Designing a minibinder against lymphocyte antigen 75

An aspartate on a short helix, set beside two isoleucines, gives this site its mixed acidic and hydrophobic character. The target is lymphocyte antigen 75 from the barnacle Amphibalanus amphitrite, possibly a single domain of it, and the binder is a helical miniprotein of 84 residues.

Target sequence: MLGPNTWIVLFLATRAALGCPNSQWLATGDDDCFLPLPPSMANVTADDALEICHDIEATSSLPEILDDEDQQMVHELSGGSNIWLGLRRSSSTSAWVWPSGKAAIFTKWANEQPVQGDENCVYMNFAQGAWYNSYCNSGSDTNIALCYVKWKEEMDKQ

Starting binder: MSAEEQVREIILEAARRKGVDDPEEVYESFSRSPLHRLAVAYAAAGKVRTPSELREAFERLAKKAKWKDPEDREAQREFIELLE

Predicted complex (target, then binder):
Amino acid sequence: MLGPNTWIVLFLATRAALGCPNSQWLATGDDDCFLPLPPSMANVTADDALEICHDIEATSSLPEILDDEDQQMVHELSGGSNIWLGLRRSSSTSAWVWPSGKAAIFTKWANEQPVQGDENCVYMNFAQGAWYNSYCNSGSDTNIALCYVKWKEEMDKQ
Amino acid sequence: MSAEEQVREIILEAARRKGVDDPEEVYESFSRSPLHRLAVAYAAAGKVRTPSELREAFERLAKKAKWKDPEDREAQREFIELLE
């Protein structure tokens, strides 16, 4: 018969097998989990969007896009709205990094983007899926939030 | 109990506590608003189980986000008051 330590291992394996935090999240084939916030919740800043996502699920962030498949999925999930991405830099001269800490190697910057200055957050526009930088703490009545977590990776850190 | 059922019971409890004539109509109105989807997300995450906890979540949201439609902004204020 299985011992108490086996029960703990089975419990952890069951949690790691879950695709997303709960049934409200949209699962994709790469362990990506998305929670779209209501599109009528406009005027959210990038900073506030991130804080709302953390308030719902502490390990979540804004979407990370590492390849064209990620780009296409996030663009489809935007639902015709501009959407905040997780890409940020700490200053106008710093590298762009994702919430995972990965550098932005794959990009879809719009023509003449990113612009110089203190616009250190990024959104995807709905029309072409192109990326623009913007202020992190200024609202936009066209930008919406989509929460993102790679759930299996987060469970493996425990 | 599903997260949607949990949210329903929270709203009905708050409405009964306030003595409204038709608590089911209050819940139906809530369920048509975008606030319902957020409440369900908080309940599914285990963050809210009581009217007081849901009120606190909506108060945090009110400080951070503004709804496009004035009706949704007014609904948020009304449901925060219901949950007091």

All structures and binding effects described here are computed, not measured.

At the start, Y42 on the binder's third helix and R60, L61 and K64 on its fourth meet the target helix bearing D48, E51, I52, D55 and I56. Binder residues K66 to K68 follow the target loop from P38 to A42. Each candidate is made from the running best, initially this design, and compared with it.

1. Introducing Y42L/R60W into the binder greatly decreases its predicted affinity. In the running best, Y42 hydrogen-bonds to target D55 and lies against D55 and I56, while binder R60 forms a salt bridge with the same aspartate. The candidate has no reliable bound model. Losing both the hydroxyl and the positive charge plausibly leaves D55 without a partner, though neither edit is tested alone.

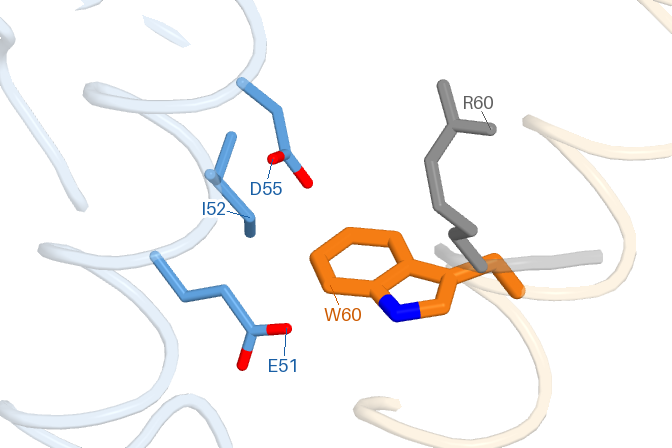
R60W beside target E51, I52 and D55, with the old side chain gray, the new one orange and target residues blue. In every panel, a dashed line is a polar contact in that particular model; only those that persist from model to model count as bonds in the text.

2. A44E/L61K on the target: a large predicted impairment. Binder A44 originally touches target N22, and binder L61 rests against target I52. The new contacts are unknown because the candidate cannot be placed with confidence. A lysine facing an isoleucine would be costly to bury, but the added glutamate may also suit this acidic target poorly.

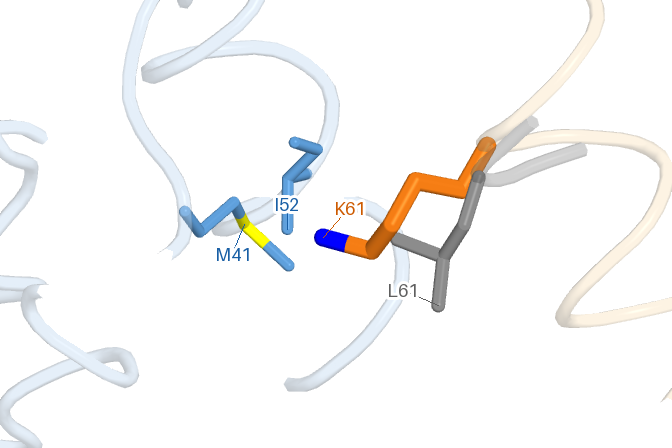
L61K, laid onto the earlier design's pose, near target M41 and I52.

3. Within the binder, the Y42R/L61S change sharply decreases computed affinity. The tyrosine and leucine cover target I56 and I52, respectively, and no dependable pose emerges without them. Arginine could in principle pair with target D55, but the likely loss of hydrophobic cover may outweigh any such attraction.

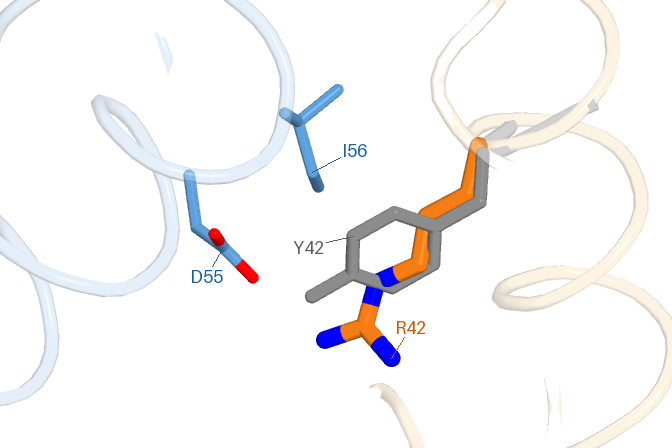
Y42R, superimposed on the earlier pose, with target D55 and I56.

4. The reading on A45M/K64V/A65V is a predicted loss in affinity. Binder K64 lies along target D48, E51 and I52 and pairs with the charge of E51. Binder A45 only grazes target N22 and I56, as A65 does target M41. Removal of the lysine is a reasonable suspect, but the candidate's placement is too uncertain to confirm it.

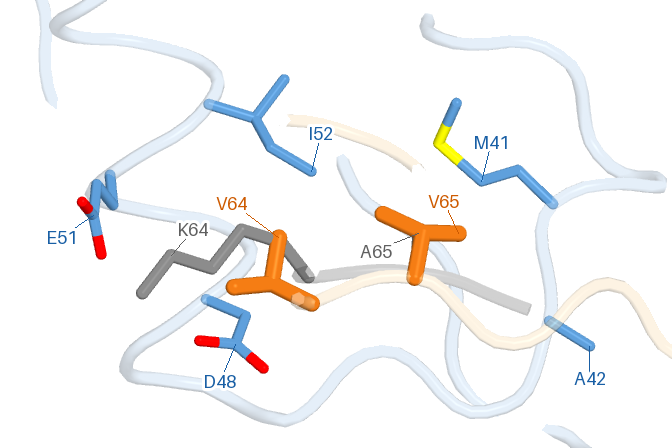
K64V/A65V, laid onto the earlier pose, among target M41, A42, D48, E51 and I52.

5. Introducing A44Y/R60H/K68T greatly lowers the binder's expected affinity. The edits add bulk beside target N22, remove the arginine paired with target D55, and replace a lysine whose backbone hydrogen-bonds to that of target S40. Threonine retains the backbone groups but might fit differently against target S40 and A42. With no trustworthy pose, these possible causes cannot be separated, and the starting design remains the running best.

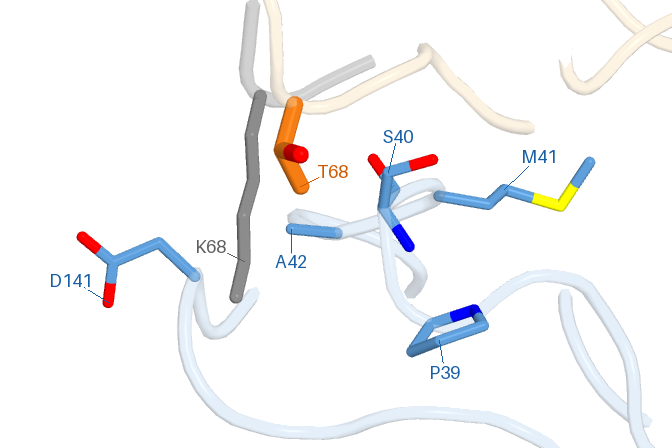
K68T, overlaid on the earlier pose, with target P39, S40, M41, A42 and D141.

6. L38I/A65V on the target: a predicted improvement. Isoleucine keeps the leucine's contact with target P38, while valine settles against target M41, which alanine scarcely reached. Fuller contact with the methionine's nonpolar side chain is a plausible explanation, although the altered shape at binder position 38 may contribute. Both edits are carried forward.

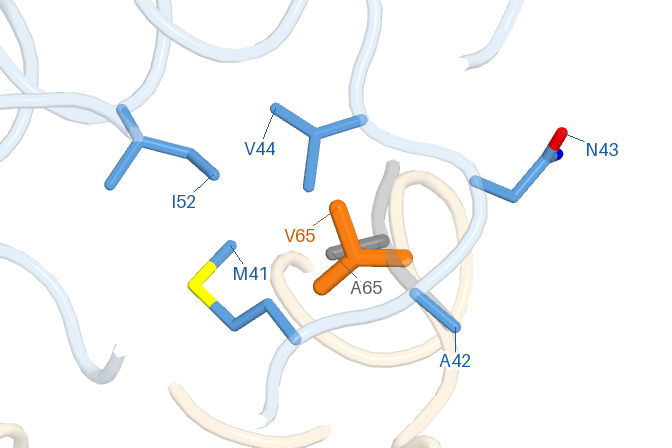
A65V with target M41, A42, N43, V44 and I52.

7. Within the binder, the P34S/L61E/V65A change greatly decreases modelled affinity. The three original side chains meet target P38, I52 and M41, respectively, and the candidate finds no convincing pose. Each edit gives up nonpolar surface, and the glutamate would also bring negative charge toward an acidic helix, so several penalties may add together.

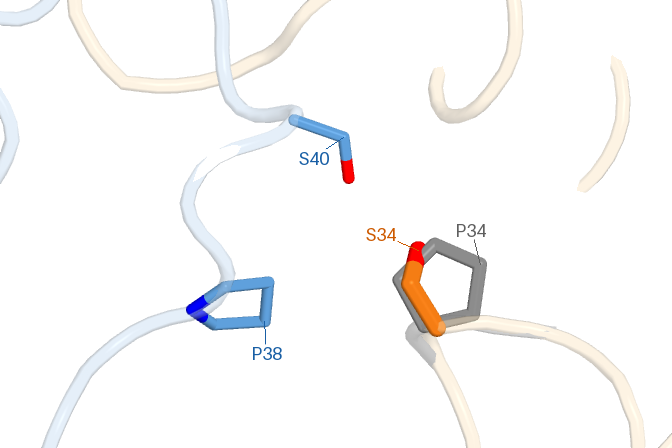
P34S, laid onto the earlier pose, near target P38 and S40.

8. For L35P/A41L/A57K, the prediction is a gain in affinity. Binder A41 touches only target I56, whereas leucine also reaches target Q24 and L35. Binder K57 makes a salt bridge with target D55 where alanine had no lasting contact, and binder position 35 has no steady partner before or after. Elsewhere, binder R37 gains a hydrogen bond to target Q24 and contact with P38, while binder P34, V40 and A44 lose their packing against the target. Better hydrophobic filling and the new charge pair probably outweigh those losses. This candidate becomes the running best.

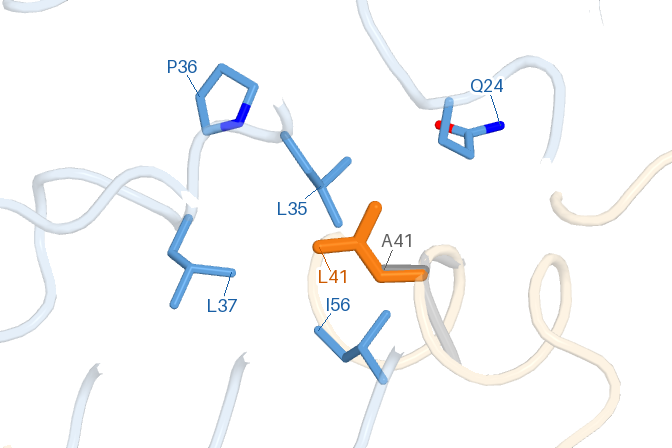
A41L with target Q24, L35, P36, L37 and I56.

9. Introducing A3L/A45H/W67M causes a large fall in predicted affinity. Binder position 3 stays marginal. H45 keeps the alanine's contact with target I56 and adds hydrogen bonds to target N22 and W25. M67 still meets target S40 and M41 but loses the tryptophan's contact with P38. Binder Y42 also stops packing against target D55, and binder K64 loses a salt bridge to target D48. Aromatic rings sit well against proline, so the missing indole may matter more than the added hydrogen bonds.

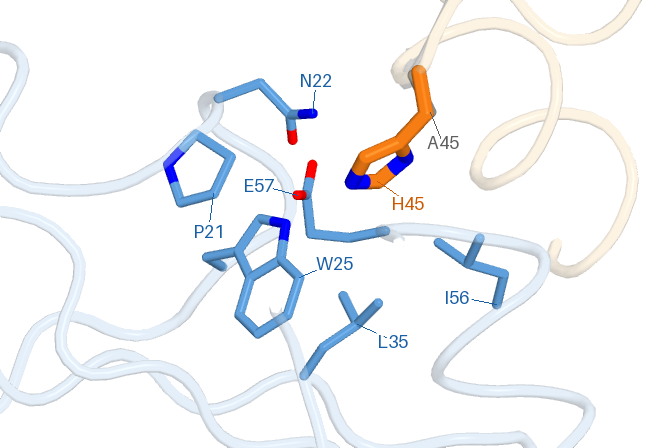
A45H with target P21, N22, W25, L35, I56 and E57.

10. A45G/V65K/K66R on the target: a severe computed impairment. Glycine gives up the alanine's contact with target I56, and K65 finds no steady partner where valine met target M41. R66 reaches M41 and pairs with target D48, but the backbone hydrogen bond to target A42 disappears. The new salt bridge apparently cannot repay the loss of close nonpolar fit and backbone pairing.

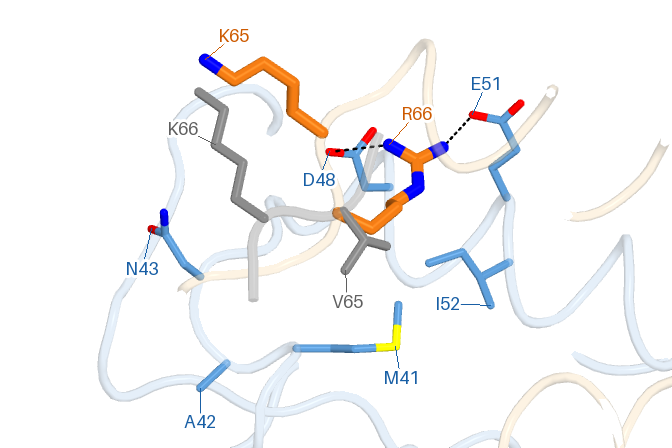
V65K/K66R with target M41, A42, N43, D48, E51 and I52.

11. Within the binder, the L41I/E59L change increases predicted affinity. Isoleucine stays against target L35 and I56 but lets go of the polar Q24, and binder position 59 has no persistent contact in either form. The contacts do not readily explain the gain. Isoleucine may fit the patch better, or removing a negative charge may help near an acidic target. Both edits join the running best.

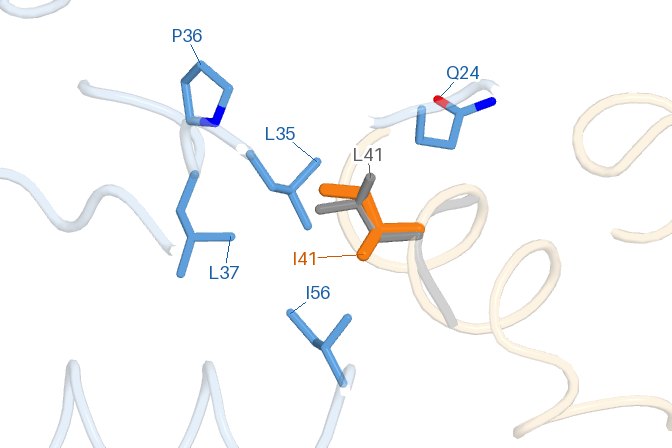
L41I with target Q24, L35, P36, L37 and I56.

12. The reading on V40R/K66R is an expected loss in affinity. Binder position 40 only brushes target Q24 with either side chain. R66 loses the lysine's backbone hydrogen bond to target A42 and merely skims target S40 through N43. That bond is absent in both candidates containing K66R, suggesting that even an edit preserving charge can disturb the alignment of the loops.

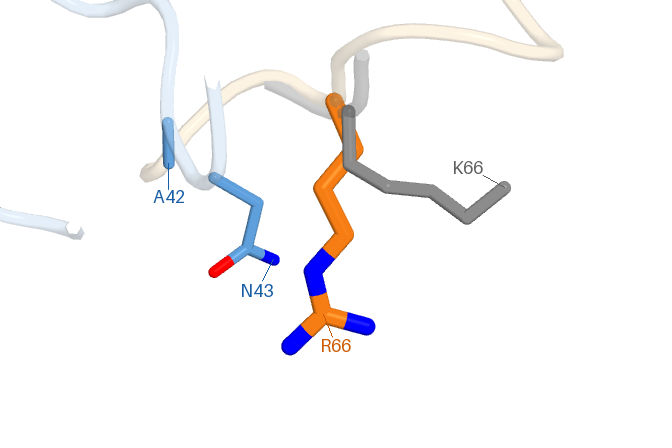
K66R beside target A42 and N43.

13. Introducing I38L/K64R into the binder decreases its computed affinity. Leucine still touches target P38. R64 forms salt bridges with target D48 and E51 but no longer lies closely against E51 and I52, and binder V65 loses contact with target V44. Lysine's snug fit may be worth more than additional charge pairing, though the reversion at position 38 could share the cost.

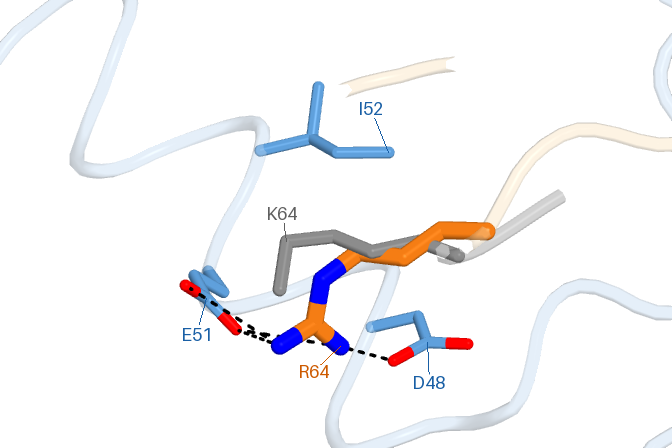
K64R with target D48, E51 and I52.

14. I38V/I41M/K64F on the target: a large predicted impairment. The edits shorten the side chain facing target P38, put a more flexible one against target L35 and I56, and remove the charge paired with target E51. No reliable complex is obtained. Phenylalanine would seem a poor match for the neighbouring carboxylates, but its effect is not isolated.

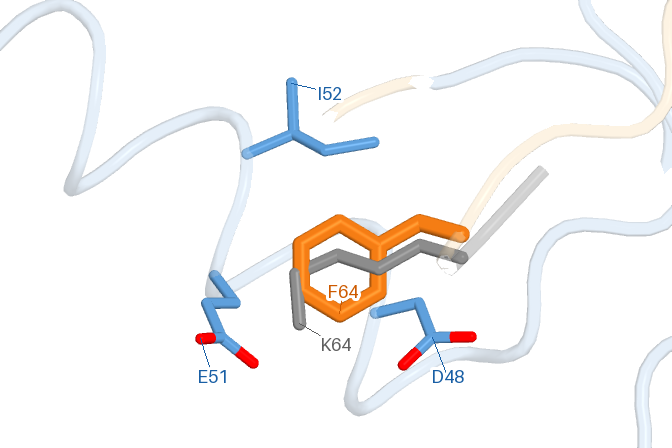
K64F with target D48, E51 and I52.

15. Within the binder, the K64L/V65I change lowers modelled affinity. Leucine preserves the lysine's packing against target D48, E51 and I52 but cannot form its salt bridge. Isoleucine keeps the valine's contact with target M41 and loses that with V44. The result suggests that charge at position 64, exact shape at 65, or both are important. Neither edit is kept.

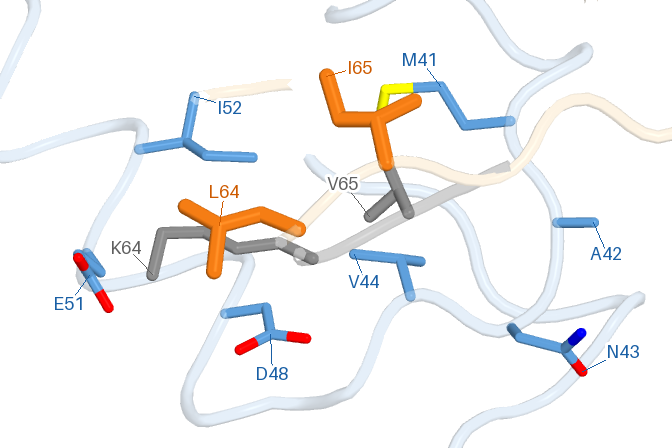
K64L/V65I with target M41, A42, N43, V44, D48, E51 and I52.

The best design overall is candidate 11, which carries L35P/L38I/A41I/A57K/E59L/A65V relative to the start. Its predicted binding is far better than the starting design's, and its interface is modelled with confidence.

Final binder: MSAEEQVREIILEAARRKGVDDPEEVYESFSRSPPHRIAVIYAAAGKVRTPSELREKFLRLAKKVKWKDPEDREAQREFIELLE

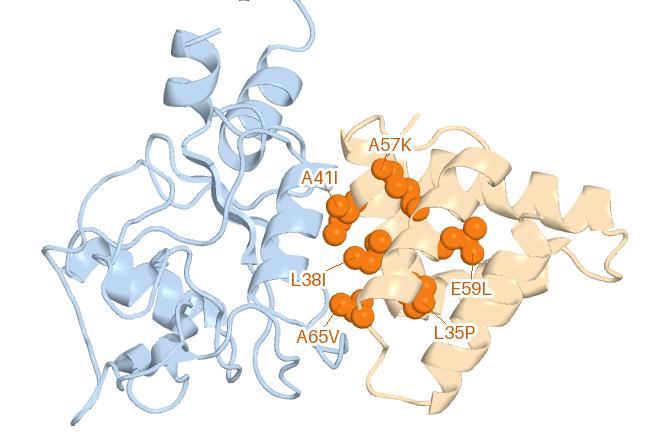
The final complex, with the target pale blue, the binder pale orange and side chains that differ from the start as orange spheres.

The predictions favor a binder that answers both the charge and the hydrophobic surface of the target helix. Binder Y42 and K57 offer target D55 a hydrogen bond and a salt bridge, while binder K64 pairs with target E51 and lies against I52. Nonpolar side chains complete the fit: binder I41 against target L35 and I56, a small A45 against target I56, and L61 against target I52.

Along the target loop, the predictions favor close shape matching and backbone pairing. Binder R37, I38 and W67 gather around target P38, binder V65 meets target M41 and V44, and the backbones of binder K66 and K68 bond to target A42 and S40.

Because the edits come in groups, preferences at single positions remain inferences. The computed results argue against polar or charged residues at binder position 61, replacement of Y42, K64 or W67, and arginine at 66. They also disfavor adding a hydrogen bond or salt bridge at the expense of the packing and backbone pairing made by binder residues 64 to 68.